# Nanobody mutations against a Polaromonas HPF/RaiA family protein

The target is an HPF/RaiA family ribosome-associated protein from Polaromonas.

Target sequence: MQVIFESRDTEGRQFQALAEQRVRFVLRRLSWLVPQANIRLSDVNGPRGGIDKRCQVEFTTQGSGRIISTATAANWRAALEGALARAARRIVRSVQRSQVRERMQPRQALFATDL

Starting nanobody, numbered sequentially along the chain: EVQLQASGGGLVQAGGSLRLSCAASGRTSSIYGMAWFRQAPGKEREFVTAINWSSGSTSYTDSVKGRFTISRDNAKNTVYLEMNSLKPEDTAVYYCATLVPRGRRPTSLDDLENYWGQGTQVTVSS

Predicted starting complex, target first:
Amino acid sequence: MQVIFESRDTEGRQFQALAEQRVRFVLRRLSWLVPQANIRLSDVNGPRGGIDKRCQVEFTTQGSGRIISTATAANWRAALEGALARAARRIVRSVQRSQVRERMQPRQALFATDL
Amino acid sequence: EVQLQASGGGLVQAGGSLRLSCAASGRTSSIYGMAWFRQAPGKEREFVTAINWSSGSTSYTDSVKGRFTISRDNAKNTVYLEMNSLKPEDTAVYYCATLVPRGRRPTSLDDLENYWGQGTQVTVSS
Repeated sequence: MQVIFESRDTEGRQFQALAEQRVRFVLRRLSWLVPQANIRLSDVNGPRGGIDKRCQVEFTTQGSGRIISTATAANWRAALEGALARAARRIVRSVQRSQVRERMQPRQALFATDL
Repeated sequence: EVQLQASGGGLVQAGGSLRLSCAASGRTSSIYGMAWFRQAPGKEREFVTAINWSSGSTSYTDSVKGRFTISRDNAKNTVYLEMNSLKPEDTAVYYCATLVPRGRRPTSLDDLENYWGQGTQVTVSS
């Protein structure tokens, strides 16, 4: 799995090692499903402060396209964790949706979905 | 809980074709997707292609696009890999893999498991 890290903010660049470690840990069972992860940090409010750190996480998935999730927080770590948690939940929900369709309508899915 | 059986490997001349198959047995109603990987001597196992089980969406590594085709037969719980225009650099052991949720309703990524089949040898002579 390749992890690409970008930060528009100089302070944010210090978080590259943490961000890569967190992504690799979160996806440790899914490395073949997500060959690439992009992490982008930015400061959305500038000098005004507050809840102004933004993290965007983009997972390139095999067979399912891209998953893009963002979070904002008062600090870089919280923004990263929020974006990772949202992206992880989207993967889990995708699996859950696939399971529900299989259990509820196996024969109907054959006629309605594949035709 | 899922067993994968890969077959169809062999020796073929460069420019030739082979068709691999991978049959799944056991708890196959929970399969999320299936994939082919390959491992050449002295190299790490690399992704080749995958198919999403419910949607049929596919993906390919760049080196095989236009030459390899993954397909599925849901009735037989089987995926196929049609390999055309084979090159010596395609020589490897080919493995099939699947991603399956642990239990009925996964709540985290830790509830997702991989199962691997035994490999089948593909040898492409120059």

All structures and binding effects described here are computed predictions, not measurements.

1. Q: What happens when the nanobody's Ser108, in CDR3, is mutated to Tyr? A: Predicted affinity falls. Serine only grazes target Val92, and the tyrosine variant cannot be placed reliably on the target, so contacts cannot explain the loss. The starting design remains the current lead.

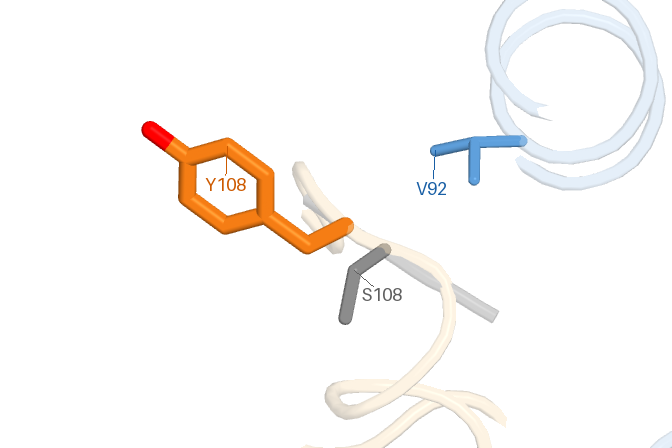
Ser108 to Tyr beside target Val92, with the old side chain in gray, the new one in orange and the target in blue. The close-ups each come from a single predicted structure, whose polar contacts are dashed; the text follows the consensus of the predictions, so the two can differ.

2. Q: How does Ser54 to Arg, in CDR2, compare with the current lead? A: Predicted affinity is about the same. Serine lightly touches target Ser98, whereas arginine lies against target Glu102 and forms a salt bridge with it. The cost of desolvating the charges and ordering a long side chain may cancel that attraction. Ser54 stays.

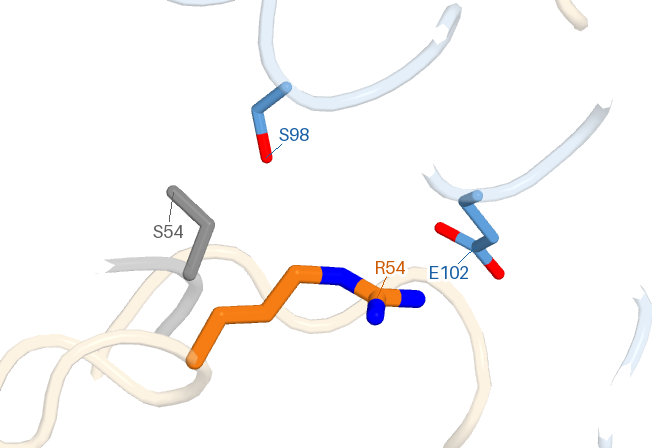
Ser54 to Arg, with target Ser98 and Glu102.

3. Q: What does Pro101 to Gly do in CDR3? A: The predicted effect is neutral. Proline rests on target Val95 and Gln99, while glycine scarcely reaches Val95. The binder shifts, and its Ile31 backbone and Ser54 pick up contacts with target Ser98, which may compensate. The mutation is not kept.

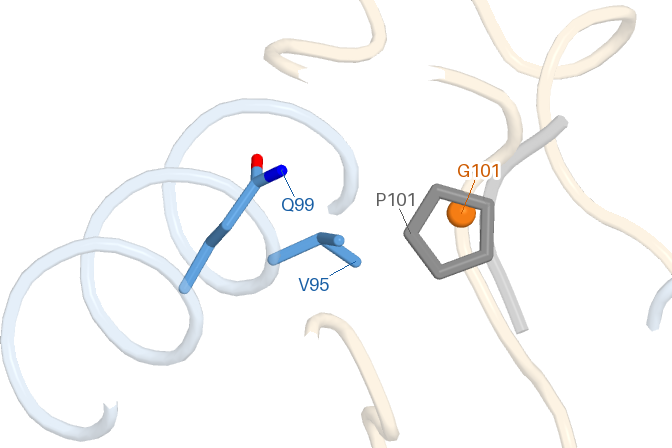
Pro101 to Gly, with target Val95 and Gln99.

4. Q: What follows from Ser59 to Thr in CDR2? A: The predicted effect is negative. Serine hydrogen-bonds to target Gln62 and the backbone of Gly63. In a shifted pose, threonine makes neither bond and only brushes target Pro35 and Gln62. It still has a hydroxyl, so its branching methyl group probably spoils the bonding geometry. Ser59 stays.

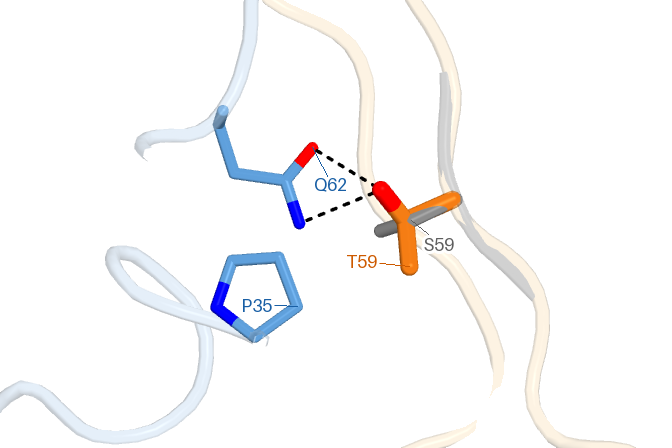
Ser59 to Thr near target Pro35 and Gln62, with the old binder laid onto the new pose.

5. Q: How does the design fare with Leu109 to Asn in CDR3? A: Predicted affinity falls sharply. Leucine sits in a hydrophobic patch formed by target Val26, Leu30, Ala88, Ile91 and Val92. The asparagine variant has no dependable modelled pose, but a polar amide would presumably find few hydrogen-bond partners among these side chains. Leu109 is retained.

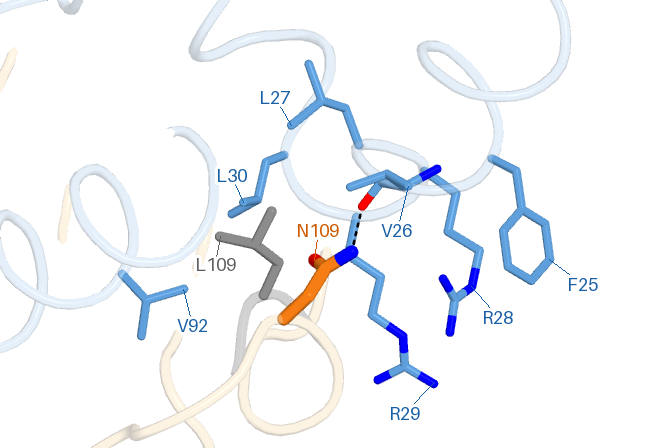
Leu109 to Asn, with target residues Phe25 through Leu30 and Val92.

6. Q: What is the effect of Gly33 to Val in CDR1? A: Predicted affinity rises sharply. Glycine has no consistent contact with the target, whereas valine presses against target Leu33. Binder Leu99 now also reaches Leu33, and binder Asn114 settles against target Trp32. The small hydrophobic side chain seems to fill a gap and tighten the surrounding packing. This variant becomes the current lead.

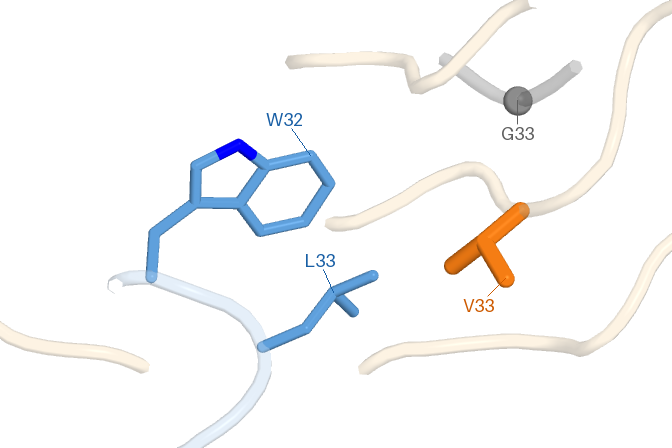
Binder Gly33 to Val, with target Trp32 and Leu33.

7. Q: With Val33 in place, what does Thr107 to Ile do in CDR3? A: Predicted affinity holds steady. Both side chains merely skim target Val92, so the added hydrophobic surface appears to go unused. Elsewhere, hydrogen bonds to target Gly63, Gln99 and Arg29 appear, while binder Ala35 loses its packing and Asn114 its hydrogen bond with target Trp32. The current lead is unchanged.

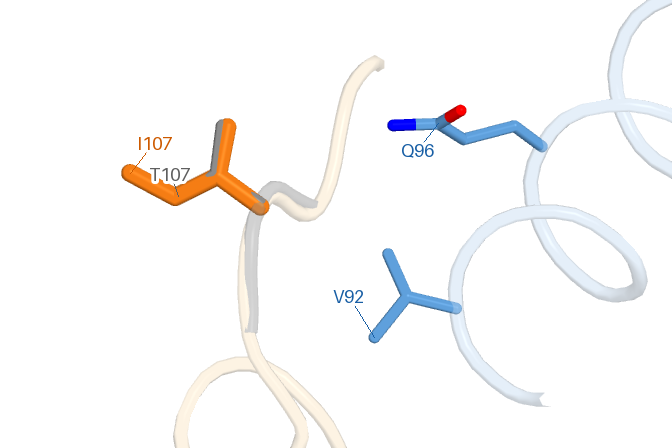
Thr107 to Ile, with target Val92 and Gln96.

8. Q: What about Thr107 to Tyr at the same position? A: The predicted effect is neutral. Like threonine, the aromatic ring makes only marginal contact with target Val92. Binder Tyr32 and Asn52 replace Ser59 in bonding to the target Gly63 backbone, and binder Ala35 leaves target Trp32. Position 107 seems to be a tolerant site at the rim of the interface. Thr107 stays.

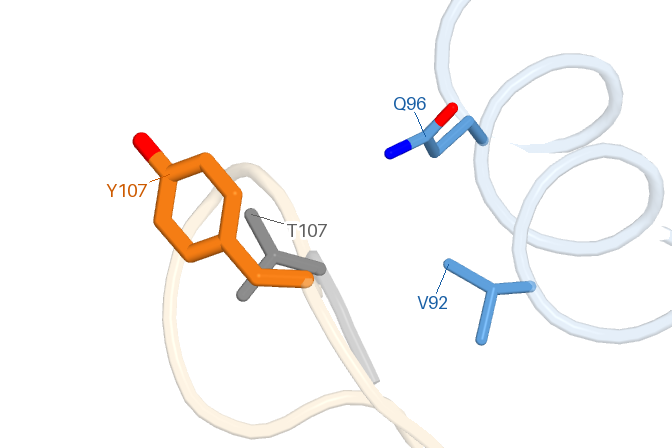
Thr107 to Tyr, with target Val92 and Gln96.

9. Q: How does Leu112 to Met, in CDR3, compare? A: There is little change in predicted affinity. In the current lead, leucine lies against target Val95. Methionine reaches both Val95 and Leu30, but binder Asn114 loses its packing with target Trp32, perhaps an even trade. The mutation is not carried forward.

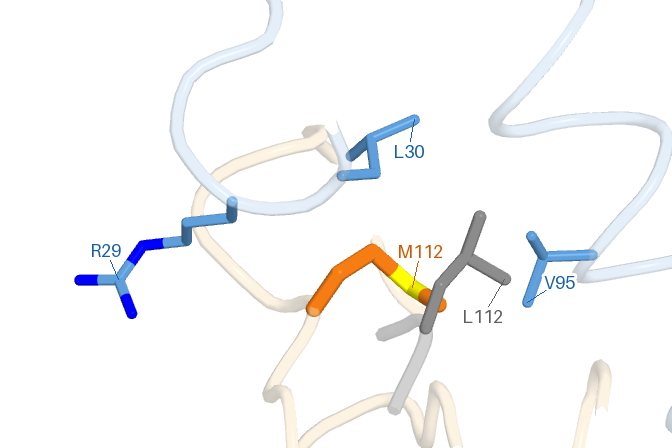
Leu112 to Met, with target Arg29, Leu30 and Val95.

10. Q: What happens with Ser59 to Gln in CDR2? A: Predicted affinity stays level. Glutamine gives up serine's hydrogen bond to target Gln62 but still leans on that residue and bonds to the Gly63 backbone. Some contacts with target Trp32 also lapse. Unlike threonine, this flexible side chain preserves a hold on the target loop, which may be why it is tolerated. Ser59 stays.

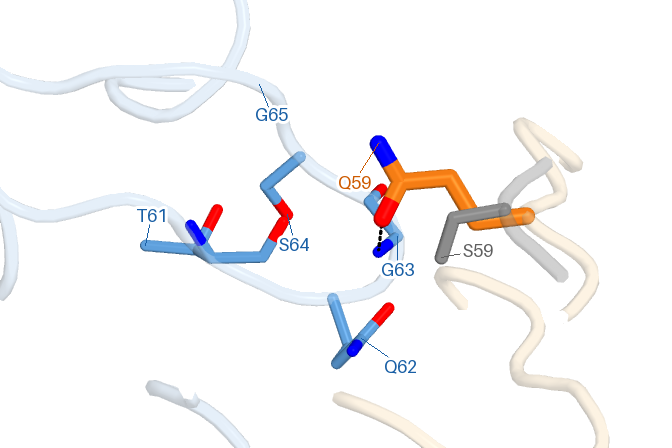
Ser59 to Gln, with target residues Thr61 through Gly65.

11. Q: What does Ile31 to Leu do in CDR1? A: The predicted effect is negligible. Isoleucine has no lasting contact, and leucine only just reaches target Ser98. Swapping similar side chains at the edge of the site probably gives the target little to distinguish. The current lead keeps Ile31.

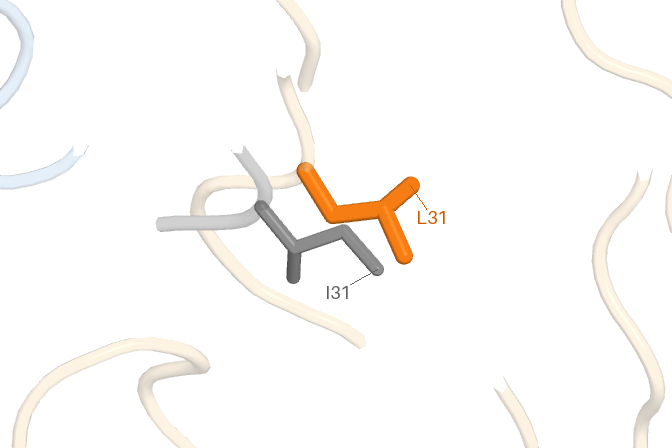
Ile31 to Leu, with no target residue close enough to be drawn.

12. Q: What follows from Leu109 to Met in CDR3? A: Predicted affinity falls. Methionine keeps the contacts with target Leu30, Ala88, Ile91 and Val92, and exchanges Val26 for Leu27. Binder Ala35 loses target Trp32, and the binder's Asp110 backbone loses a hydrogen bond to target Arg29. The drop is smaller than with asparagine, suggesting that the patch needs hydrophobicity first and leucine's branched shape second. Leu109 stays.

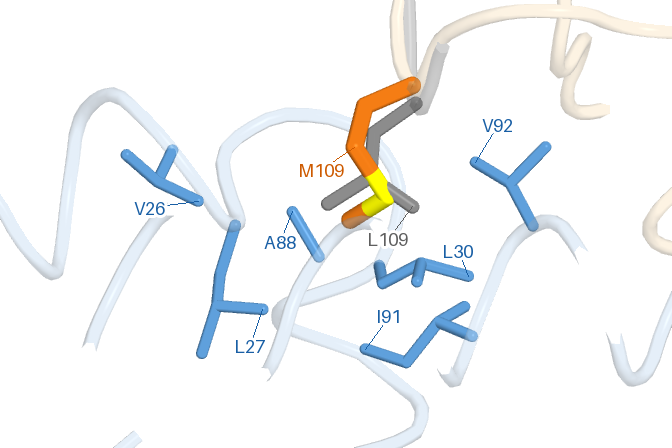
Leu109 to Met, with target Val26, Leu27, Leu30, Ala88, Ile91 and Val92.

13. Q: How does the charge reversal Arg104 to Asp fare in CDR3? A: Predicted affinity is essentially unchanged. The arginine only grazes target Arg103, so there may be little repulsion to relieve. Aspartate bonds to target Gln99 through its backbone, which needs no negative charge. Binder Ser54 gains a hydrogen bond to target Ser98, while binder Asn114 loses its packing with target Trp32. Arg104 stays.

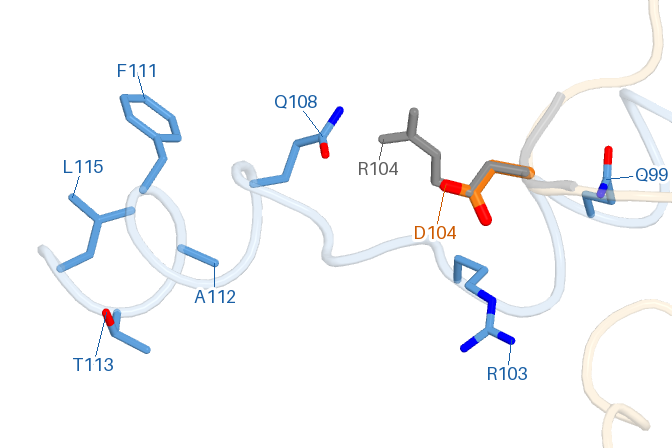
Arg104 to Asp, with target residues including Gln99 and Arg103.

14. Q: What is the effect of Pro106 to Ile in CDR3? A: The predicted effect is positive. Proline rests on target Val95 and Gln96. Isoleucine covers Val92 and Val95 instead, keeping the backbone hydrogen bond to Gln96, and plausibly matches the helix's hydrophobic face better. Elsewhere, binder Asn52 takes over from Ser59 at target Gly63 and the binder's Gly103 backbone bonds to target Gln99, while some contacts with target Trp32 and Arg29 lapse. This variant becomes the current lead.

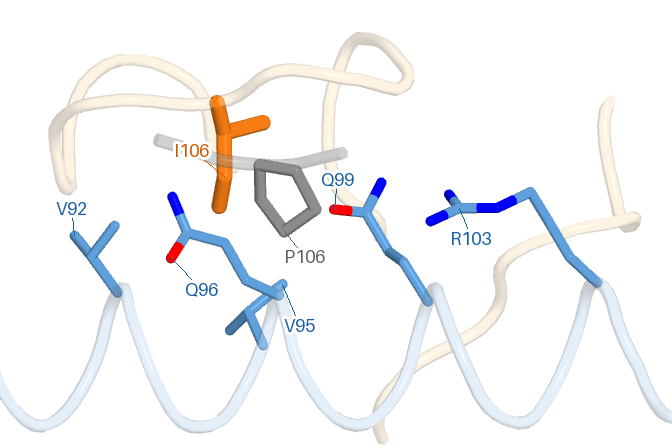
Pro106 to Ile, with target Val92, Val95, Gln96, Gln99 and Arg103.

15. Q: With Val33 and Ile106 in place, what does Ser108 to Arg do in CDR3? A: The predicted effect is negative. Neither side chain does more than brush target Val92, so direct contacts do not explain it. Binder Tyr32 loses its bond to target Ser64 and binder Asn52 releases target Gly63, although binder Ala35 and Ser59 regain contacts. Since tyrosine is also unfavorable here, bulk beside binder Leu109 may disturb the loop. Ser108 stays.

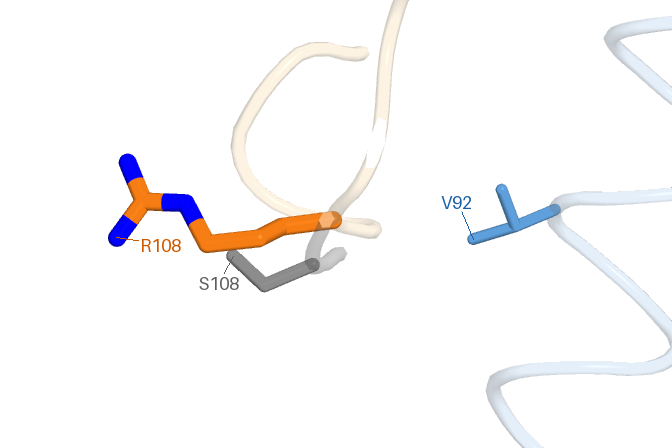
Ser108 to Arg, with target Val92.

The best design overall carries Gly33 to Val and Pro106 to Ile. Its predicted affinity is far above that of the starting nanobody, and its interface is modelled with confidence.

Final sequence: EVQLQASGGGLVQAGGSLRLSCAASGRTSSIYVMAWFRQAPGKEREFVTAINWSSGSTSYTDSVKGRFTISRDNAKNTVYLEMNSLKPEDTAVYYCATLVPRGRRITSLDDLENYWGQGTQVTVSS

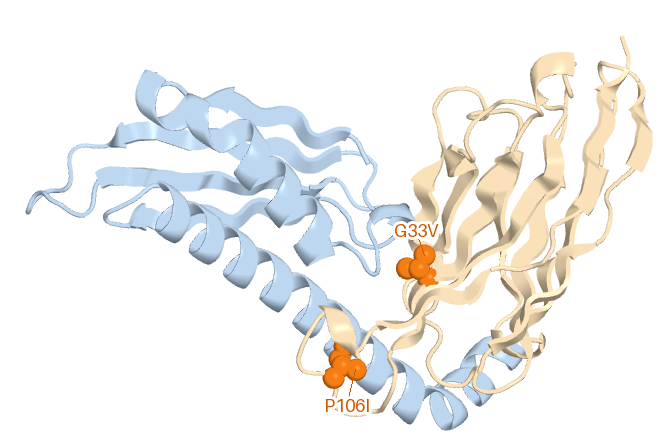
The whole final complex, with the target in pale blue, the binder in pale orange and the side chains that differ from the start as orange spheres.

Against this target, the predictions favor well-fitted hydrophobic side chains on two surfaces. Around target Trp32 and Leu33, valine is strongly preferred to glycine at binder position 33, alongside binder Phe37, Leu99 and Trp116. On the surface spanning target Val26, Leu30 and the helix from Ala88 to Val95, the binder does best with leucine at 109, isoleucine at 106, and either leucine or methionine at 112.

Polar contacts border these surfaces. Binder Tyr32, Asn52 and Ser59 hydrogen-bond to the target loop from Gln62 to Ser64, and position 59 accepts serine or glutamine. Binder Asp110 forms a salt bridge with target Arg28, though no trial tests its contribution.

The predictions argue against asparagine or even methionine at 109, threonine at 59, and bulky residues at 108. They show no clear gain from a salt bridge at 54, a charge reversal at 104, or hydrophobic swaps at 31 and 107, where side chains hardly reach the target.